Student: The target is a bacterial IS3/IS911 family transposase protein: MAKKLSTEEKMAIILEGLRREKSVSQICREHGISQAQYYKWRDRFLEGAKEGLENGKKSRVKQLEEKIEELQKVIGKQTIVIETLKKTVVHPGNGK

The starting binder is an antibody Fv, numbered sequentially along each chain: VH: EVQLQQSGAELVRPGASVKLSCKASGYIFLLAWMHWVKQTPVHGLEWIGAILSFINRIVYNQKFKGKATLTADISSTTAYMELRSLTSEDSAVYFCISEDLLTYGDYWGQGTTLTVSS VL: DIVMTQSPSSLAVSAGEKVTLSCKSSQSLQYDDPKYSSLAWYQQKPGLSPTLLIYWATTRASGVPDRFTGSGSGTDFTLTITSVQAEDLAVYYCKQYHDGITFGGGTKLEIK

Predicted complex (target, then binder):
């Protein structure tokens, strides 16, 4: 896609498609996007909605960050065990 | 596993109304369209409409506007279809169908037979 | 409304044979990529509810055997069963979901 769409513009397009007043094909044509782009954005949006509706669970990254912080407080000073855990566990694929 | 349990067979008189139910489990109720379809030997499968509770959206086939009313109860994960002013033309098997927006799959209930007889 | 026409209305074949079922739409079900054509195939065995076989014209639904293949684009779609088995006795429906939702009239498949 040559144009860059904001998060708000993508959300509006996804919601337009979910309402089913127009076909997905018509929406894609009107906004100058491919069906592949539309479904990629919709899948990402809905997966985020699913995650938000799941009862009380935190993201795995946030859970690991809280655990690392807790371990750091217990030690108070430096420790080889904590440095090793901090360097290898804290960066789980998030740097994509 | 996805399960759609529909209410039992109905025998009703012309002019009455009936409310059919479809109890869903095994998936996130809010993130699926619940469709209703009518099956008769004469007309085959006819789409009636659908409800998406996530955005509180109901869509009807124009043919069934005024005949069918779709609702859902999120807390019991149950969808309902009310058919009003029943005639013999409304005698059919009615299916509820969950269309999962995340997996693109759909699942059909077992069907409810409605007989409208004088 | 988009009209869906299925052919043949019925057929009977021997187990192991290849079967080709046709579904034609009155309007194109495609925009830019034929792999997102809004066409689905369903199987309804006697006394049972329909089950989804194919969506987006060519994508096999979860758990559907490899012998079921969807093909076609635009207005002409085909369901192929490459080695028909006894349990494939059913009525097969196509459905468009491009604009509204309409079903074909079905094709009844019998196994000799």
């Amino acid at each position: 896609m040559a144009k860059k769409l904001s998060t708000e513009e993508k959300m509006a397009i996804i919601l337009e498609g979910l309402r089913r007043e127009k076909s997905v094909s018509q929406i894609c044509r009107e906004h100058g996007i491919s069906q592949a782009q539309y479904y990629k954005w919709r899948d990402r949006f809905l997966e985020g909605a699913k995650e938000g509706l799941e009862n009380g669970k935190k993201s795995r990254v946030k859970q690991l960050e809280e655990k690392i912080e807790e371990l750091q407080k217990v030690i108070g000073k430096q420790t080889i065990v904590i440095e090793t855990l901090k360097k290898t566990v804290v960066h789980p694929g998030n740097g994509k | 596993e996805v399960q759609l349990q529909q209410s039992g067979a109905e025998l009703v008189r012309p002019g009455a109304s009936v409310k059919l139910s479809c109890k869903a489990s095994g998936y996130i109720f809010l993130l699926a369209w619940m469709h209703w379809v009518k099956q008769t030997p004469v007309h085959g499968l006819e789409w009636i409409g659908a409800i998406l509770s996530f955005i509180n959206r109901i869509v009807y086939n124009q043919k069934f506007k005024g005949k069918a009313t779709l609702t859902a109860d999120i807390s019991s994960t149950t969808a309902y279809m009310e058919l009003r002013s029943l005639t013999s033309e409304d005698s059919a098997v009615y299916f509820c169908i969950s269309e999962d927006l995340l997996t693109y799959g759909d699942y059909w209930g077992q069907g409810t037979t409605l007989t409208v007889s004088s | 409304d988009i009209v869906m026409t299925q052919s043949p209305s019925s057929l009977a074949v021997s187990a192991g044979e290849k079967v080709t079922l046709s579904c034609k739409s009155s309007q194109s079900l495609q925009y830019d990529d034929p792999k997102y054509s809004s066409l689905a195939w369903y199987q309804q065995k006697p006394g049972l509810s329909p089950t989804l076989l194919i969506y987006w014209a060519t994508t096999r639904a979860s758990g559907v055997p490899d012998r079921f293949t969807g093909s076609g684009s635009g207005t002409d779609f085909t369901l192929t069963i490459t080695s028909v088995q006894a349990e494939d006795l059913a009525v097969y429906y196509c459905k468009q979901y491009h604009d509204g939702i309409t079903f074909g009239g079905g094709t009844k498949l019998e196994i000799k």

How does it sit?

Tutor: All structures and outcomes here are model predictions, untested by experiment. I call binder residues heavy or light; the rest are the target's. Heavy W33, I55 and R57 cover target L18 to E21, and heavy E99 forms a salt bridge with R20. Heavy L101, L102 and Y104 follow the helix from Y39 to K50. Light Y31 nestles among S25, C28, R29 and Q35, while light Y36 and W56 meet Y39.

Student: How does light W56→H compare with the starting baseline?

Tutor: It probably underperforms. The tryptophan rests against target Y39, and a smaller, more polar ring may cover it less well. The variant has no reliable pose to confirm that.

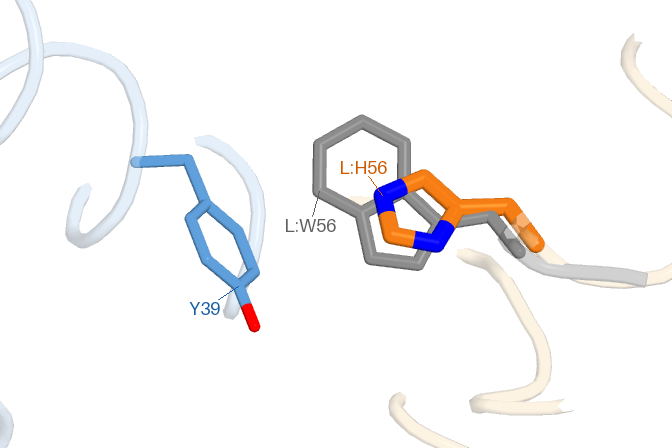
Light W56→H is overlaid on the earlier pose by target Y39, with the old side chain gray, the new orange and target residues blue. These views use one predicted model apiece and draw its polar contacts as dashes; the text counts only contacts that most of the models share.

Student: How would light Y31→L change engagement?

Tutor: It greatly weakens predicted engagement. Leucine may lack the ring's breadth to span target S25, C28, R29 and Q35, though the variant's placement is uncertain.

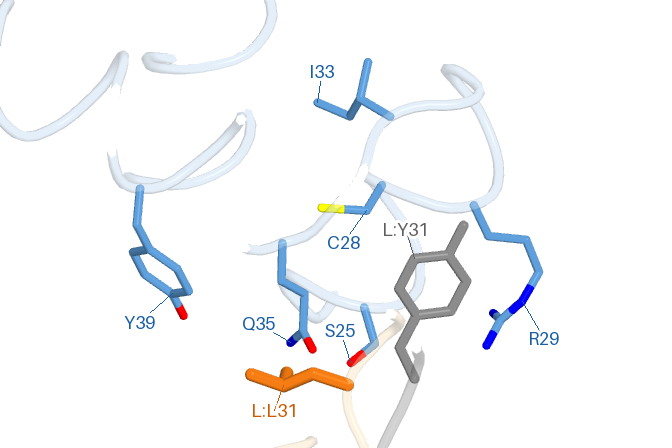
Light Y31→L is overlaid on the earlier pose near target S25, C28, R29 and Q35.

Student: What do you predict for light W56→I?

Tutor: Probably weaker engagement, again without a dependable pose. Neither a small ring nor a branched hydrocarbon replaces tryptophan, suggesting that target Y39 prefers a broad aromatic face.

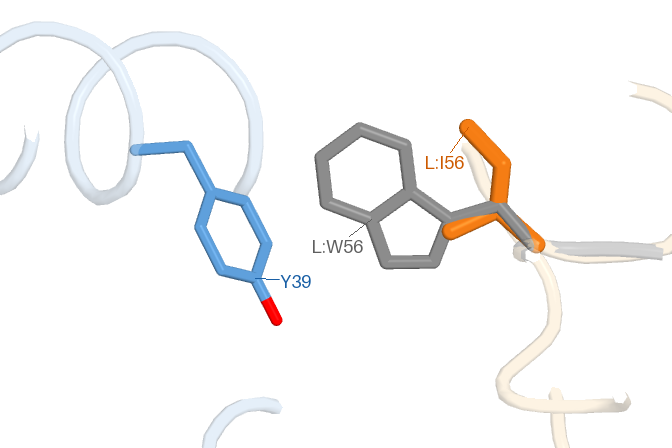
Light W56→I is overlaid on the earlier pose beside target Y39.

Student: What happens to affinity with light S38→E?

Tutor: Predicted affinity rises, making this the baseline. Serine has no consistent target contact, whereas the longer glutamate hydrogen-bonds to S25. That reach plausibly helps, even though heavy R57 stops packing against E21.

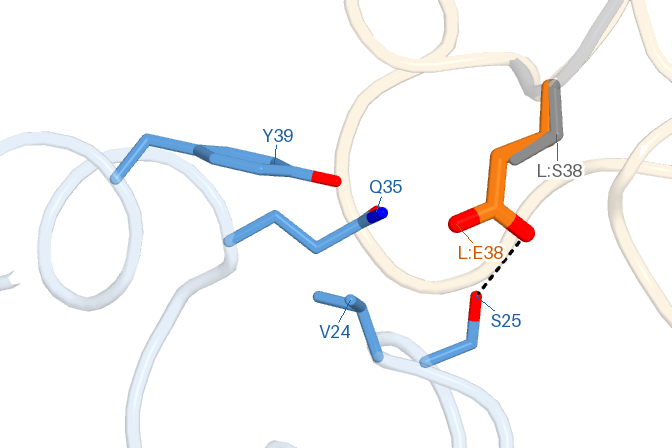
Light S38→E is shown in the new pose with target V24, S25, Q35 and Y39.

Student: Could heavy R57→Q give a tighter hold?

Tutor: No, the modelled hold stays similar, and the baseline stands. Glutamine keeps the packing and backbone hydrogen bond with target R19, and trades the E21 salt bridge for a hydrogen bond. Heavy H35 also gains a bond to R20. Relief from repulsion by R19 may offset the lost attraction to E21.

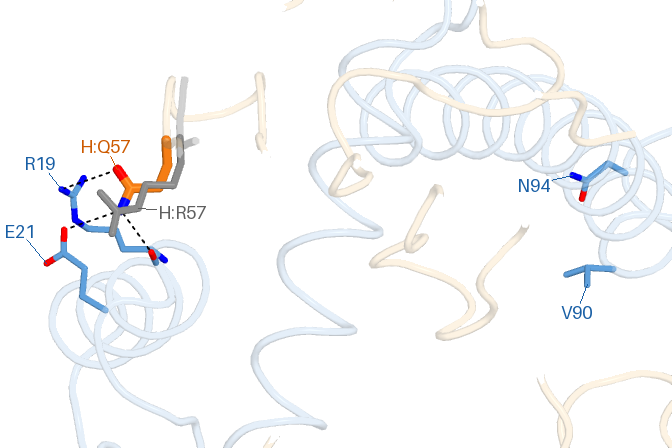
Heavy R57→Q appears with target R19 and E21.

Student: How do heavy W33→Y and light H98→D together compare with the baseline?

Tutor: They probably outperform it, and both carry forward. Tyrosine preserves the packing against target R20 and adds a hydrogen bond to the L18 backbone. Aspartate bonds to S25, which histidine only grazes, while light E38 switches from S25 to Y39. Heavy L101 loses contact with L18. The added polar pairing may explain the gain, but the trial cannot apportion credit.

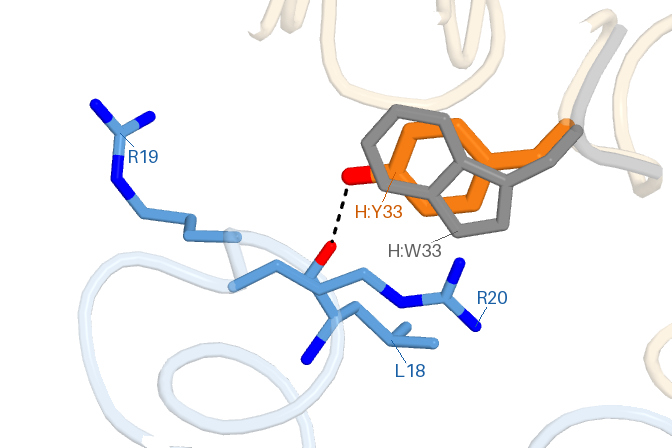
Heavy W33→Y appears with target L18, R19 and R20.

Student: How would heavy L101→N change engagement?

Tutor: It weakens engagement in the model. Asparagine retains leucine's contacts with target R42 and L46 and even adds a hydrogen bond to R42, but heavy Y104 stops packing against Y39 and R42. The extra bond apparently cannot repay the disturbed packing or the cost of taking an amide out of water.

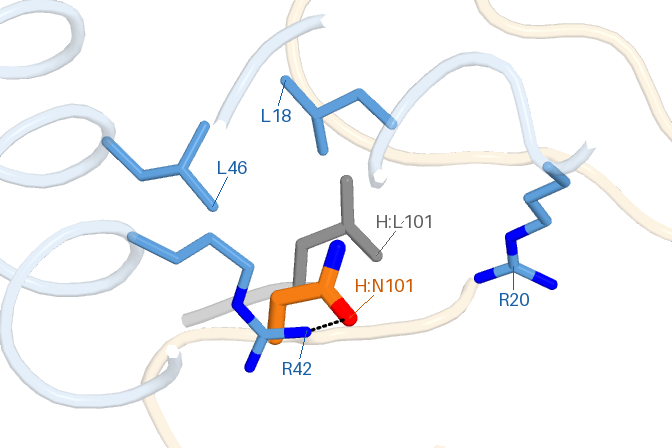
Heavy L101→N appears with target L18, R20, R42 and L46.

Student: What do you predict for light Y36→L with light D98→T?

Tutor: Probably far weaker engagement. Leucine still touches target Q35 and A36, but the Y39 packing and this position's backbone bond to Q35 disappear. Threonine gives up the S25 bond and merely brushes S23. Either substitution could be responsible, and new backbone bonds from light Y31 and D32 to Q35 do not appear to compensate.

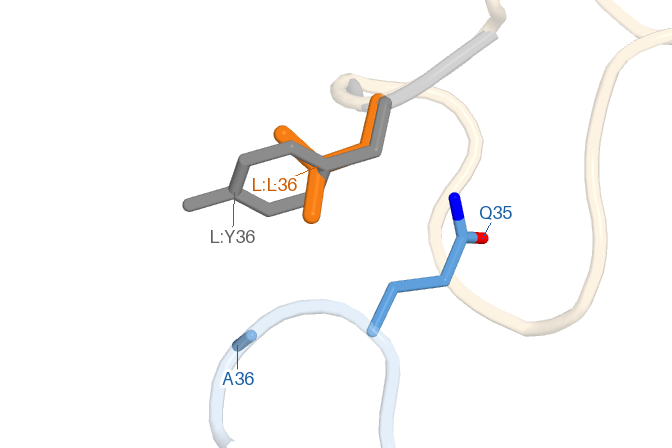
Light Y36→L is shown in the new pose with target Q35 and A36.

Student: What happens to affinity with heavy V59→Q, heavy L101→F and light D99→G?

Tutor: Predicted affinity falls. Glutamine bonds to the target R20 backbone, where valine only skims R19. Phenylalanine adds contact with L18, and glycine, like aspartate, hardly meets S23. Elsewhere, heavy I28 gains L53 and heavy L102 trades K50 for D43, but heavy L52 loses L18 and heavy Y104 loses its R42 packing. The larger ring may crowd its neighbors, or glycine may loosen its loop.

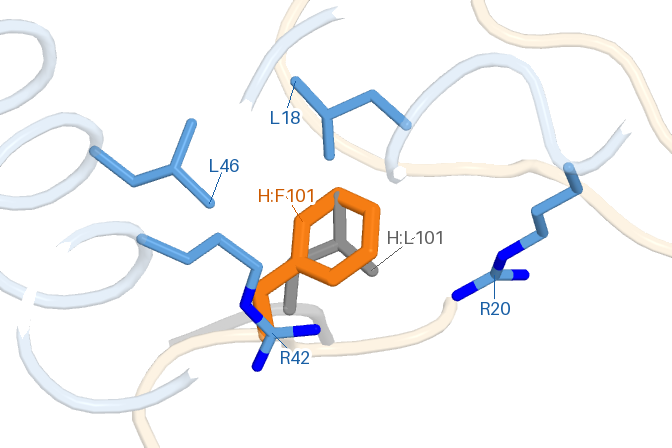
Heavy L101→F appears with target L18, R20, R42 and L46.

Student: Could heavy L30→R, heavy R57→Q and light Q30→N tighten the hold?

Tutor: Yes, a tighter hold is predicted, and this becomes the baseline. Arginine lies against target L53 as leucine does. Glutamine hydrogen-bonds to R19 and E21 without placing a positive charge beside R19. Asparagine makes faint new contact with S25 and Q35. Heavy H35 and V59 also engage R20 and light Y31 bonds to Q35, while heavy Y104 loses its D43 packing. Heavy R57→Q alone is neutral on an earlier baseline, so the gain may depend on its companions or the changed background.

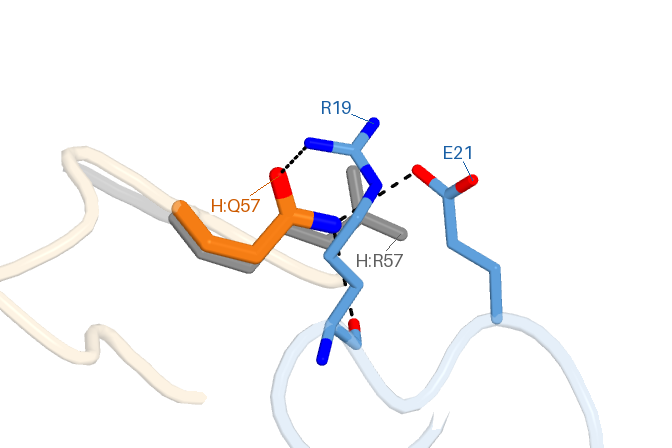
Heavy R57→Q appears beside target R19 and E21.

Student: How does light D99→E compare with this baseline?

Tutor: It probably matches it and is not kept. Either acid only grazes target S23, so extra length seems to offer little. Heavy V59 loses its R20 contact without evident cost.

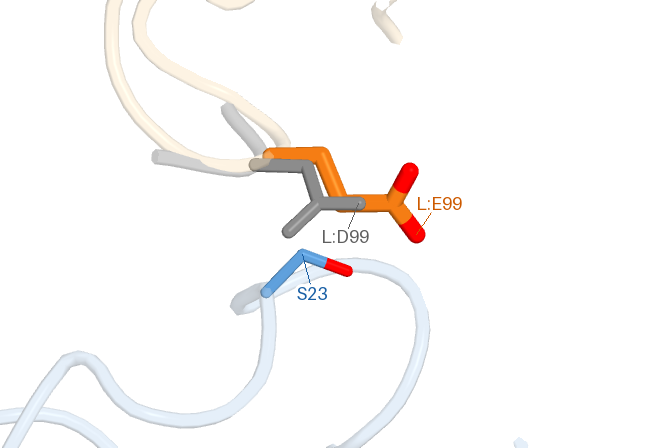
Light D99→E appears with target S23.

Student: How would heavy E99→Q with light Y31→N change engagement?

Tutor: They weaken predicted engagement. Neutral glutamine loses the salt bridge to target R20, and heavy H35 loses its bond there too. Asparagine keeps S25, R29 and the backbone bond to Q35, but lacks tyrosine's packing against C28 and Q35. Both losses are plausible causes, despite some new contacts elsewhere.

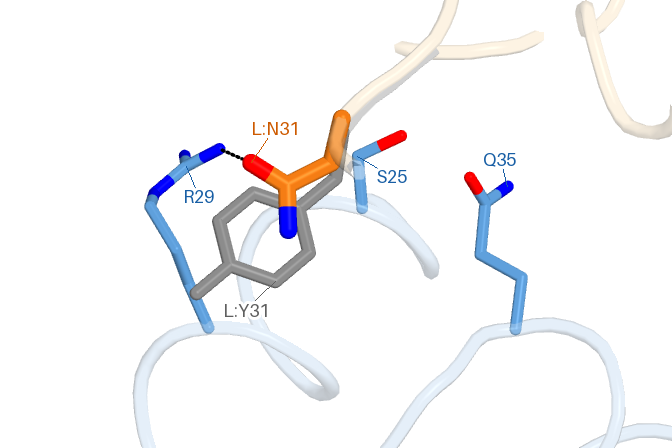
Light Y31→N is shown in the new pose with target S25, R29 and Q35.

Student: What do you predict for heavy L102→F, light D32→E and light D98→T?

Tutor: Probably much weaker engagement. Leucine fits against target D43, L46 and E47; phenylalanine sits against L46 and K50, and heavy L31 loses A49, K50 and L53. Glutamate keeps most of aspartate's contacts with S34 and Q35. Threonine swaps the S25 bond for a backbone bond to S23, although light E38 picks up S25. The ring may displace heavy L31, but light D98→T is also suspect, since it features in another steep decline.

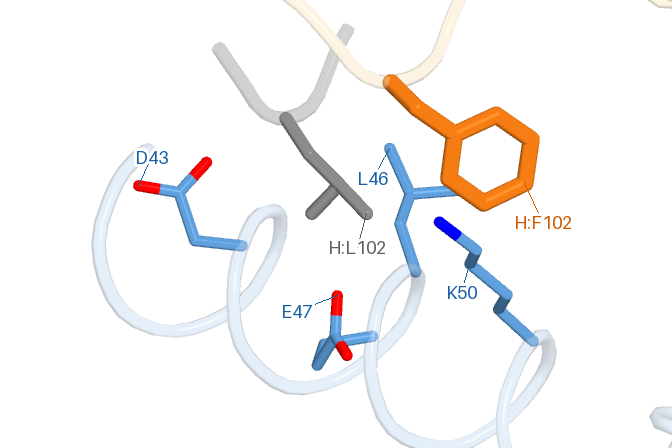
Heavy L102→F appears with target D43, L46, E47 and K50.

Student: What happens to affinity with heavy E99→L and light D99→T?

Tutor: Computed affinity falls sharply. Leucine cannot pair with the charge of target R20, and the bond from heavy H35 vanishes again. Threonine remains as marginal near S23 as aspartate. The lost salt bridge is the likelier cause, though no trial isolates it.

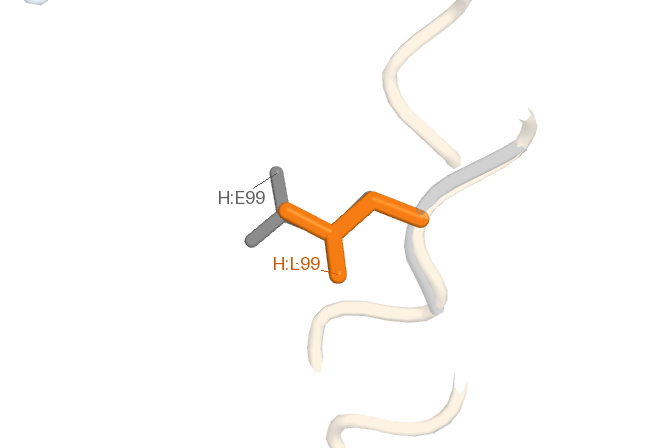
Heavy E99→L is shown in the new pose, with no target residue close enough to draw.

Student: Could heavy L31→F, heavy L52→R and light D99→P tighten the hold?

Tutor: No, a far looser hold is expected. In the baseline, heavy L31 meets target A49, K50 and L53, heavy L52 meets L18, and light D99 skims S23. Extra bulk, charge beside a hydrophobic residue, or proline's backbone constraint could each hurt, but without a trustworthy pose the contacts cannot settle it.

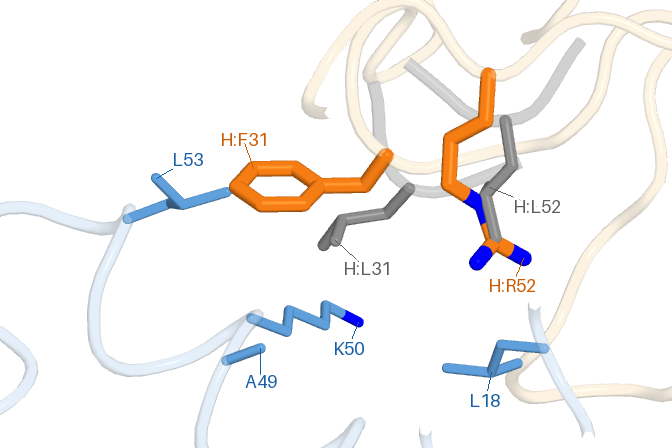
Heavy L31→F and L52→R are overlaid on the earlier pose near target L18, A49, K50 and L53.

Student: Which design comes out best overall?

Tutor: The one combining heavy L30→R, W33→Y and R57→Q with light Q30→N, S38→E and H98→D. It is predicted to engage far better than the start, with a confidently modelled interface.

Its sequence is: VH: EVQLQQSGAELVRPGASVKLSCKASGYIFRLAYMHWVKQTPVHGLEWIGAILSFINQIVYNQKFKGKATLTADISSTTAYMELRSLTSEDSAVYFCISEDLLTYGDYWGQGTTLTVSS VL: DIVMTQSPSSLAVSAGEKVTLSCKSSQSLNYDDPKYSELAWYQQKPGLSPTLLIYWATTRASGVPDRFTGSGSGTDFTLTITSVQAEDLAVYYCKQYDDGITFGGGTKLEIK

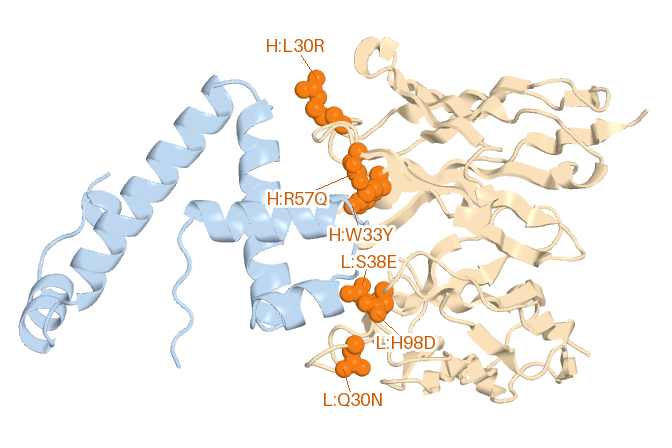
The final complex shows the target in pale blue and the binder in pale orange, with side chains that differ from the start as orange spheres.

Student: What does this target want from a binder?

Tutor: The predictions favor an acid facing target R20, supplied by heavy E99 and supported by heavy Y33 and H35. Beside R19 and E21, neutral heavy Q57 serves at least as well as arginine. From S25 to Y39, they favor broad aromatics at light Y31, Y36 and W56, with hydrogen-bond acceptors at light E38 and D98. Against L18 and the helix from R42 to L53, they favor leucines at heavy positions 31, 52, 101 and 102, with heavy Y104 resting against R42.

They argue against shrinking those light-chain aromatics, neutralizing heavy E99, replacing light D98 with threonine, or making those leucines bulkier or polar, though much of that evidence comes from combined substitutions. An added hydrogen bond looks most useful when the surrounding packing largely survives.